# A nanobody interface with NADH dehydrogenase subunit E

The target is NADH dehydrogenase subunit E from Roseobacteraceae.

Target sequence: MKRMMAAASAGLVLTLGACIAPPEGVNPEDVQEYKLAAASIGCEMATEADFQPVELQAGLTREQSTGITSYLLSKGEAERLPGGGVKLTTGACS

Starting nanobody, numbered sequentially rather than by an antibody scheme: QLQLVESGGGLVQAGGSLRLSCTASGRIQRMGWFRQGPGKEREFVAIINWSSGRTYYADSVKGRFTISRDNAKNTLYLQMNSLKSEDTAVYYCAARPAVDLRRGPKAYWGKGTRVTVSS

A model of the two together, with the target as the first chain:
């Protein structure tokens, strides 16, 4: 009796998810507030000055806001602009 | 705790001007104006860094609105000229206190002052 377990390919199994935790010192609420604040300025942070109203609203340091930007880029929830800034592409910005 | 008291809102004809004020009860690092129109989400208007006086404006208001401050009175101003019907909103003052050693609380907000621009 020969049952070929062709499908046993199980091993491969688990592709690692791309779900990265938020940066150190940043909780999930901070990320949500960052997204809402970004929407209030039109979803694009093209220059350093664009971060000021976002950081004011969300109570973030520049280091925390850049960390959240990197996190969102890694998740595909933001994209880089040609000039070196970023645009959020999720939530109210989709 | 930082308290913010806004004033200066009212009804004005399109093309007219208004000046909003916001007096703060404590030391300021950064202050700004935000607005929320009927049926819209809150929108950034203008921000000033308190010590340097450096300003930044939303594109929709550049050239028409001027943010400024008076250190002696601990007061933020928004001079609004050439008003349009789309400027109709509740205008909110927001501030981050200067004594924030790590990451402070979120911005303190005023209760808002209503601006209505009639056509």

All structures and binding changes here are computed, and none is confirmed by measurement.

## The long binding loop and the adjoining framework

The first mutant combines Arg96 to Phe, Arg103 to Gly and Lys106 to Asn, and is predicted to fall far below the starting design, our initial baseline. In that design, Arg96 hydrogen-bonds to the backbone of target Leu60, while Arg103 and Lys106 form salt bridges with target Asp30 and Glu33. With all three charges removed, the binder cannot be placed reliably.

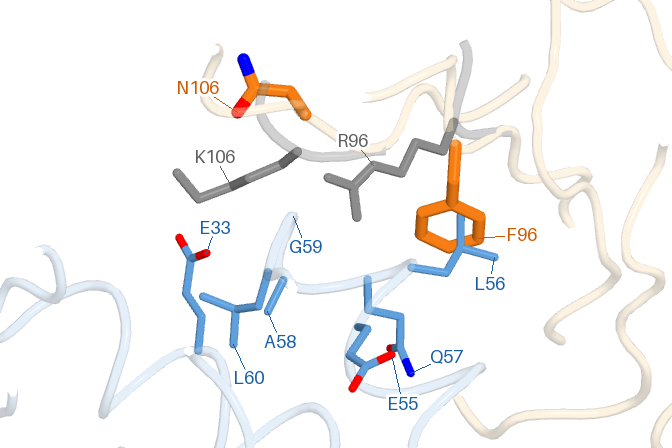
Arg96 to Phe and Lys106 to Asn are overlaid on the earlier pose near target Glu33 and Leu60, with old side chains gray, new ones orange and target residues blue. These views use one predicted model apiece and draw its polar contacts as dashes; the text goes by what most predictions agree on, which may be fewer bonds.

The predicted effect of Gln29 to Glu, Tyr56 to Leu, Asp100 to Arg and Leu101 to Ser is that binding gets much stronger. Binder Leu56 keeps the tyrosine's packing against target Ala49 and Pro53 but gives up its contacts with Asp50. The other three positions make no lasting contact, so the contacts leave the gain unexplained. This mutant becomes the baseline.

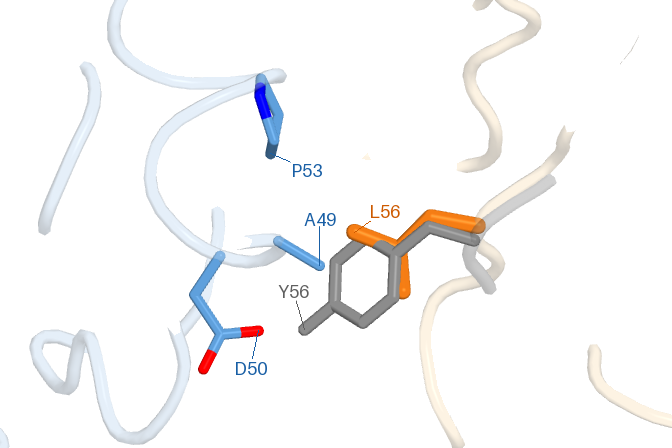
Tyr56 to Leu is shown with target Ala49, Asp50 and Pro53.

With Ala94 to Leu, the binder is predicted to bind more strongly than the baseline. At the base of the long loop, alanine touches only target Leu56, whereas leucine also reaches Gln57, probably burying more surface. The mutation is carried forward.

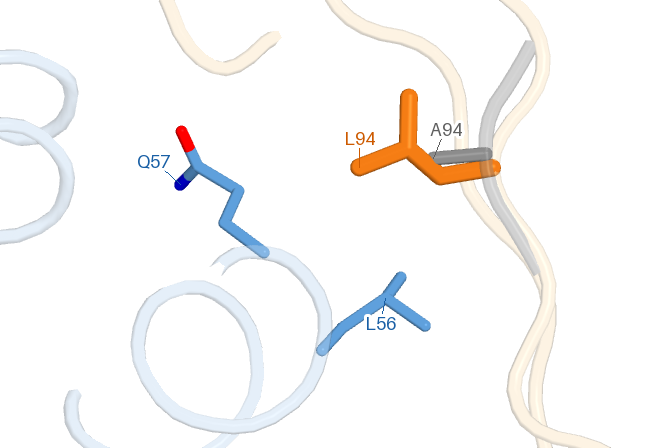
Ala94 to Leu is shown with target Leu56 and Gln57.

After Asn49 to Arg, Leu56 to Tyr and Ala98 to Leu, modelled binding deteriorates sharply. Arg49 only grazes target Gln52, to which asparagine hydrogen-bonds, and Tyr56 holds target Ala49 but loses Pro53. Leu98 has no steady partner. A new salt bridge from binder Arg30 to target Glu55 evidently does not compensate.

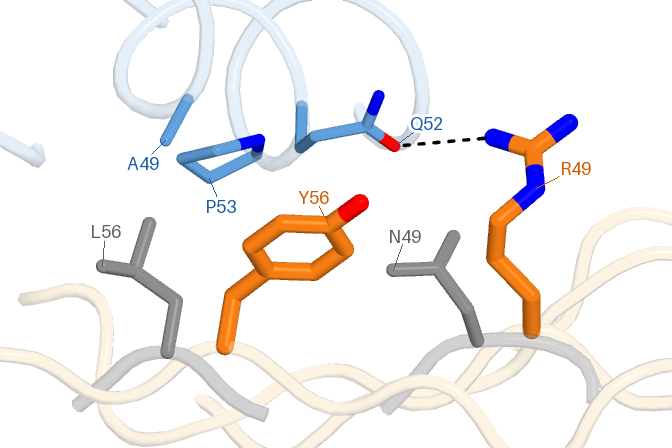
Leu56 to Tyr and Asn49 to Arg are shown with target Ala49, Gln52 and Pro53.

Carrying Arg54 to Ser, the modelled complex appears about as stable as the baseline. Neither side chain engages the target steadily, although the hydrogen bond from binder Asn49 to target Gln52 drops out. The baseline is unchanged.

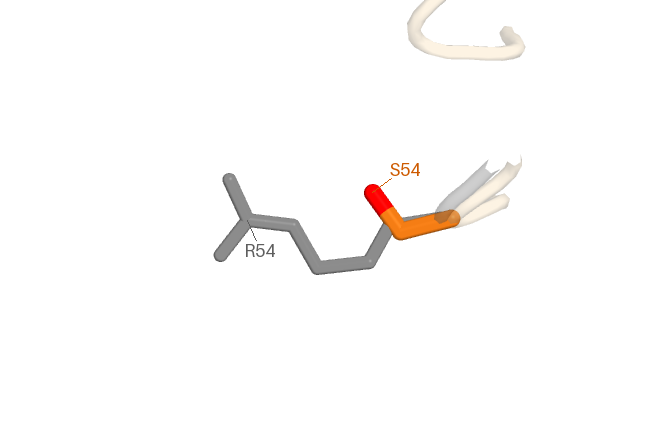
Arg54 to Ser is shown with no target residue near enough to draw.

## Positions around target Leu56

The prediction for Arg30 to Asp, Gly32 to Phe, Leu56 to Phe and Pro105 to Tyr is a large loss. In the baseline, Arg30 and Gly32 skim target Leu56, and Pro105 lies by target Gly59 and Leu60. The mutant has no dependable bound arrangement, perhaps because its three new rings crowd the interface.

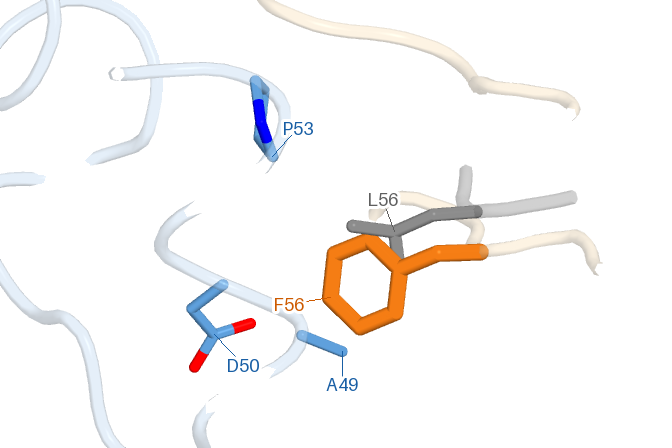
Binder Leu56 to Phe is shown with target Ala49, Asp50 and Pro53.

Together, Leu94 to Met, Arg96 to Asn and Ala107 to Asn are predicted to underperform the baseline by a wide margin. They replace the leucine resting on target Leu56 and Gln57 and the arginine bonded to the target backbone. Asparagine may be too short to make that bond, but the complex is too uncertain to tell.

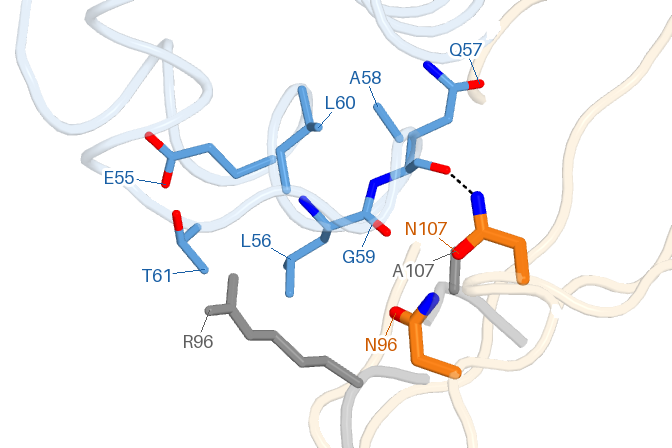
Ala107 to Asn and Arg96 to Asn are shown with target Glu55 through Thr61.

Ile47 to Trp, Leu94 to Val and Ala107 to Tyr are expected to make binding much weaker. The binder docks differently: Trp47 leaves target Gln52 and Leu56 for Glu29, Gln32 and Glu33, Val94 meets target Glu29, and Tyr107 hydrogen-bonds to target Asp30. The move suggests that the original site cannot accommodate the added bulk.

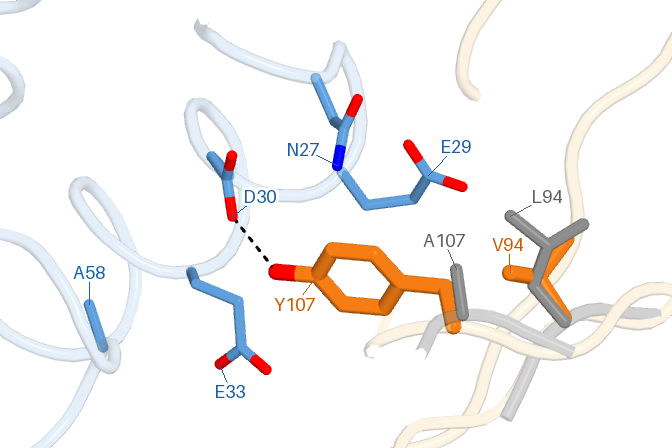
Ala107 to Tyr and Leu94 to Val are shown near target Asn27, Glu29, Asp30 and Glu33, with the old binder overlaid on the new pose.

A mutant with Gly32 to Ser, Leu94 to Tyr, Gly104 to Asp and Ala107 to Leu is predicted to bind far more weakly than the baseline. All four residues grow, and binder positions 32, 94 and 107 already border target Leu56. Crowding is plausible, though no trustworthy pose emerges to show it.

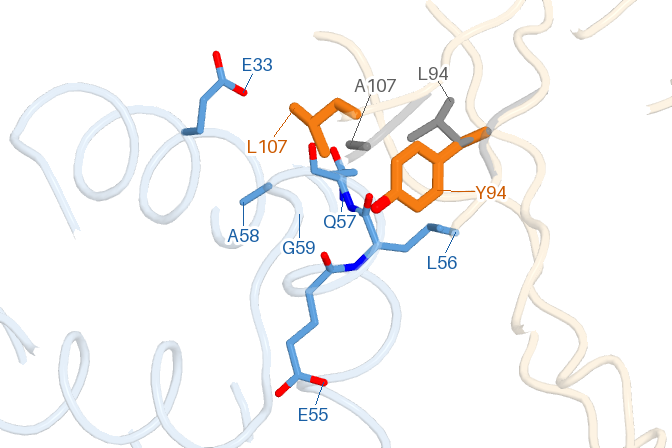
Ala107 to Leu and Leu94 to Tyr are overlaid on the earlier pose near target Glu33 and Glu55 through Gly59.

After Ile47 to Leu, Arg54 to Ser and Leu94 to Ala, predicted binding improves. Leu47 keeps target Gln52 and trades target Leu56 for Pro53, while Ala94 only brushes target Leu56. Elsewhere, binder Arg30 settles against that leucine, Lys106 gains a salt bridge with target Asp30, and Phe34 loses target Pro53. The gain comes despite undoing the earlier favorable change at position 94, and no single mutation can be credited. All three enter the baseline.

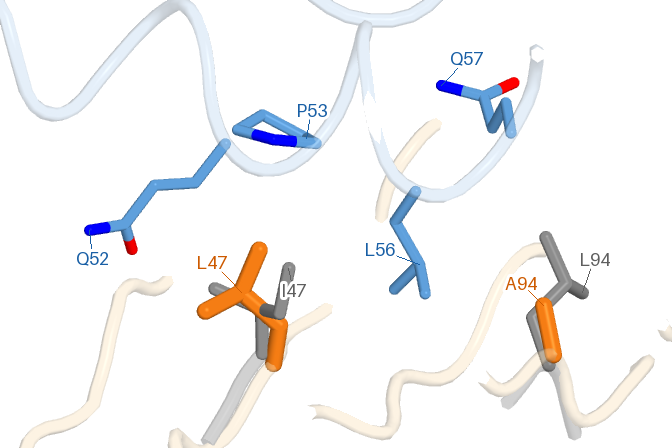
Ile47 to Leu and Leu94 to Ala are shown with target Gln52, Pro53, Leu56 and Gln57.

## Polar contacts at target Asp30, Gln52 and Gly59

With Met31 to Gln, Asn49 to Lys and Lys106 to His, the computed complex appears far less stable. Baseline Lys106 both pairs with target Asp30 and hydrogen-bonds to the backbone of target Gly25. Histidine, shorter and mostly neutral, retains only the packing on target Gly59. Lys49 loses the hydrogen bond to target Gln52, and position 31 remains marginal.

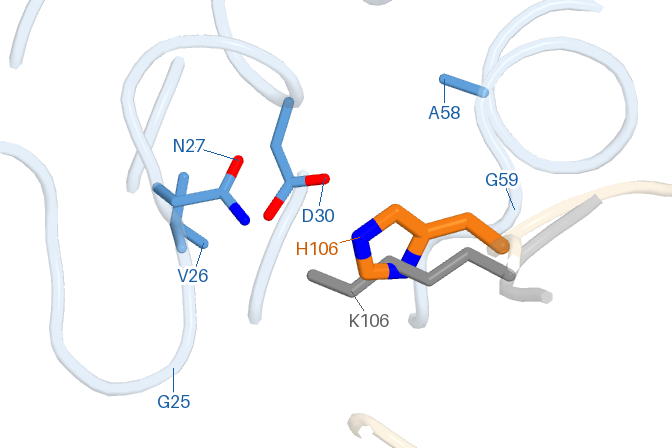
Lys106 to His is shown with target Gly25, Asp30 and Gly59.

For Arg30 to Ile, Leu56 to Tyr, Arg100 to Ser and Lys106 to Asn, the prediction is a heavy loss. Tyr56 regains its hydrogen bond to target Asp50, but Ile30 loses target Gln52 and Asn106 loses target Gly25 and Asp30. Ser100 also lacks the hydrogen bond that Arg100 makes, in this baseline, to the backbone of target Gly59.

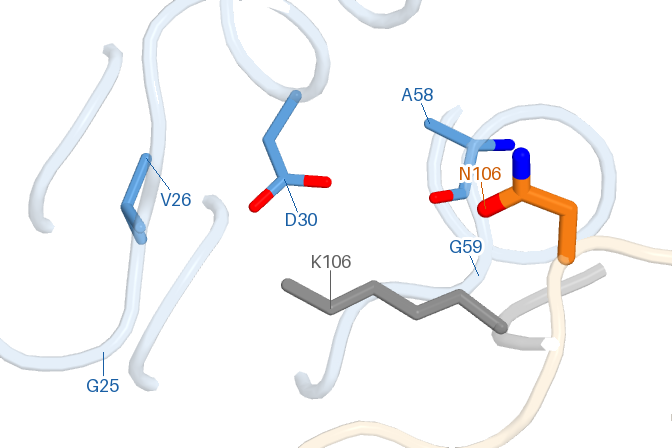
Lys106 to Asn is shown with target Gly25, Asp30 and Gly59.

The set Leu47 to Gly, Arg96 to Tyr and Arg100 to Lys is predicted to trail far behind the baseline. It removes the side chain covering target Gln52 and Pro53, along with both arginines that bond to the backbone of target Gly59 and Leu60. No reliable placement remains from which to separate their effects.

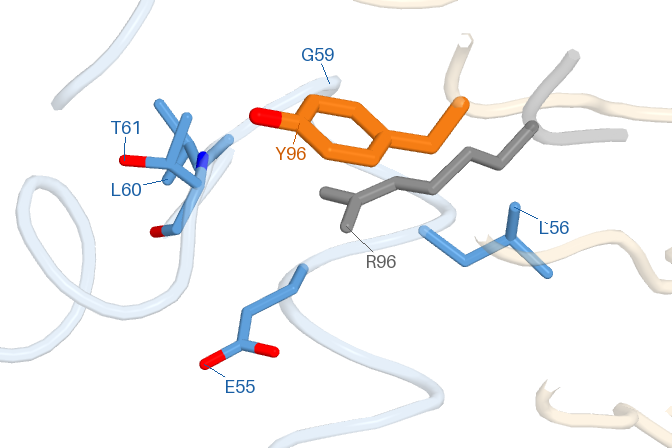
Arg96 to Tyr is shown with target Glu55, Gly59 and Leu60.

The expected effect of Arg30 to Glu, Leu47 to Ser, Asn49 to Tyr and Lys106 to Thr is much weaker binding. New hydrogen bonds join Ser47 to target Gln52, and Tyr49 to target Glu55 and Arg62. However, Glu30 brings a like charge near target Glu55, and Thr106 has no salt bridge. Binder Arg42 and Phe44 also lose their hydrogen bonds to target Gln57 and Ser40. These costs apparently outweigh the new bonds.

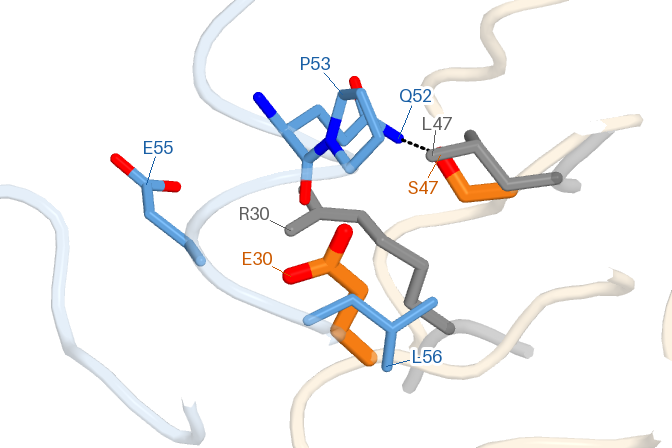
Arg30 to Glu and Leu47 to Ser are shown with target Gln52, Pro53, Glu55 and Leu56.

With Lys106 to Thr alone, the binder is predicted to bind more weakly. Threonine stays against target Gly59 and hydrogen-bonds to its backbone, but reaches neither Gly25 nor Asp30. A short, neutral donor seems only a partial substitute for lysine's length and charge.

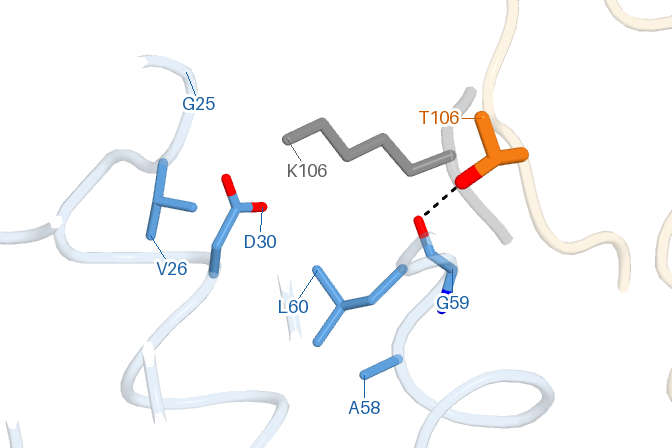
Lys106 to Thr is shown with target Gly25, Asp30 and Gly59.

After Lys106 to Tyr, computed binding deteriorates greatly. Tyrosine loses the same partners and merely brushes target Gly59. The binder also shifts, breaking the bond from Arg42 to target Gln57, which may explain why the ring costs more than threonine.

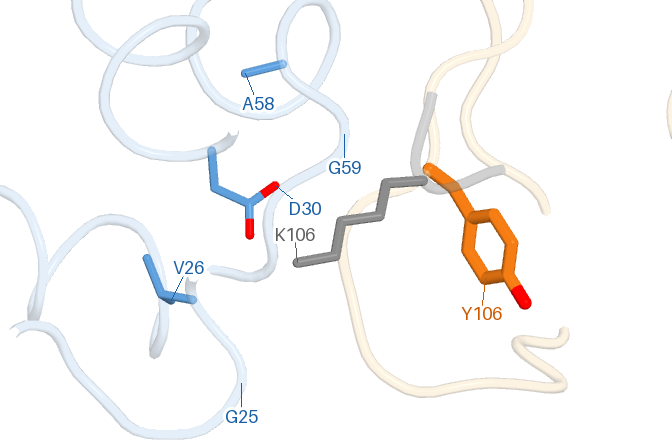
Lys106 to Tyr is shown with target Gly25, Asp30 and Gly59.

## Along the target from Pro53 to Leu60

Carrying Leu56 to Phe, Arg96 to His and Arg100 to Leu, the modelled complex appears much less stable than the baseline. Phe56 adds contact with target Asp50, but neither His96 nor Leu100 keeps its hydrogen bond to the target loop. Binder Arg30 and Lys106 lose some packing too. That loop's backbone probably suits long hydrogen-bond donors.

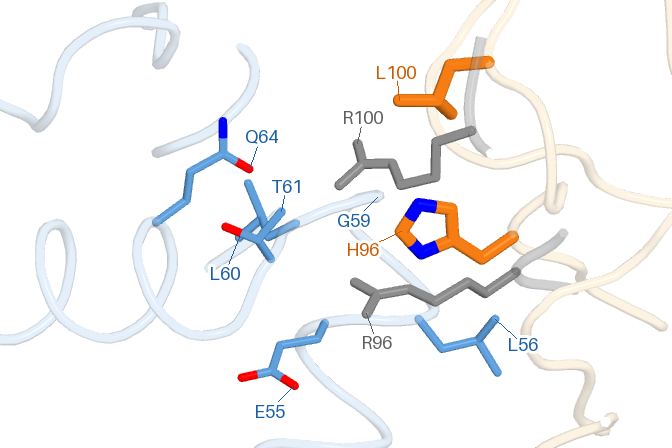
Arg96 to His and Arg100 to Leu are shown with target Glu55, Leu56, Gly59 and Leu60.

The prediction for Gly32 to Ile is a large loss. Glycine scarcely meets target Leu56, whereas isoleucine presses on both it and Pro53. Yet the binder shifts, and Lys106 no longer packs against target Asp30. The side chain probably takes up space the target helix needs, consistent with the losses in mutants containing Phe32 or Ser32.

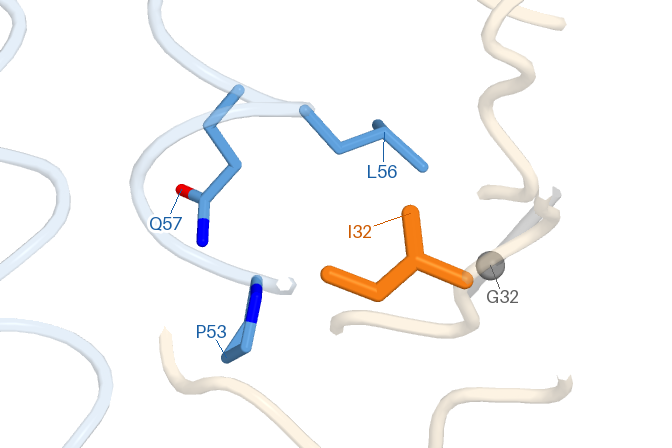
Gly32 to Ile is shown with target Pro53, Leu56 and Gln57.

## The interface as a whole

The best design is the baseline formed by Ile47 to Leu, Arg54 to Ser and Leu94 to Ala, and it is predicted to bind far better than the start. Its net differences from the start are Glu29, Leu47, Ser54, Leu56, Arg100 and Ser101.

Final sequence: QLQLVESGGGLVQAGGSLRLSCTASGRIERMGWFRQGPGKEREFVALINWSSGSTLYADSVKGRFTISRDNAKNTLYLQMNSLKSEDTAVYYCAARPAVRSRRGPKAYWGKGTRVTVSS

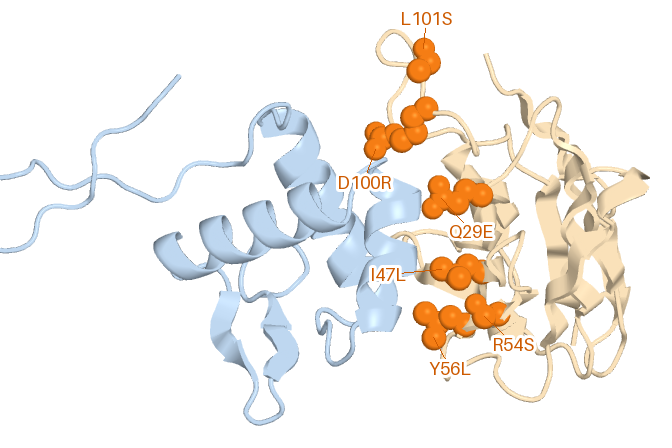
The final complex is shown with the target pale blue, the binder pale orange and side chains that differ from the start as orange spheres.

The confidently modelled interface rests partly on binder residues that are never varied. Phe34 packs against target Leu56 and Gln57, and Trp109 against Gln57. Arg42 bonds to target Glu33 and Gln57, while Phe44 covers target Ile41 and Pro53 and pairs backbone to backbone with Ser40.

Around these, the predictions favor leucines at binder positions 47 and 56, flanking target Pro53, with Arg30 and Asn49 beside target Gln52. They also favor long, positive donors: Lys106 for target Asp30 and Gly25, and Arg96 and Arg100 for the backbone of target Leu60 and Gly59. Of these preferences, only Lys106 is isolated by single mutations. Position 94 accepts alanine or leucine.

The predictions argue against bulk at Gly32 and against replacing Lys106. Less directly, they disfavor large residues at position 107, an acid at binder position 30, and new contacts gained at the expense of hydrogen bonds to the target's backbone.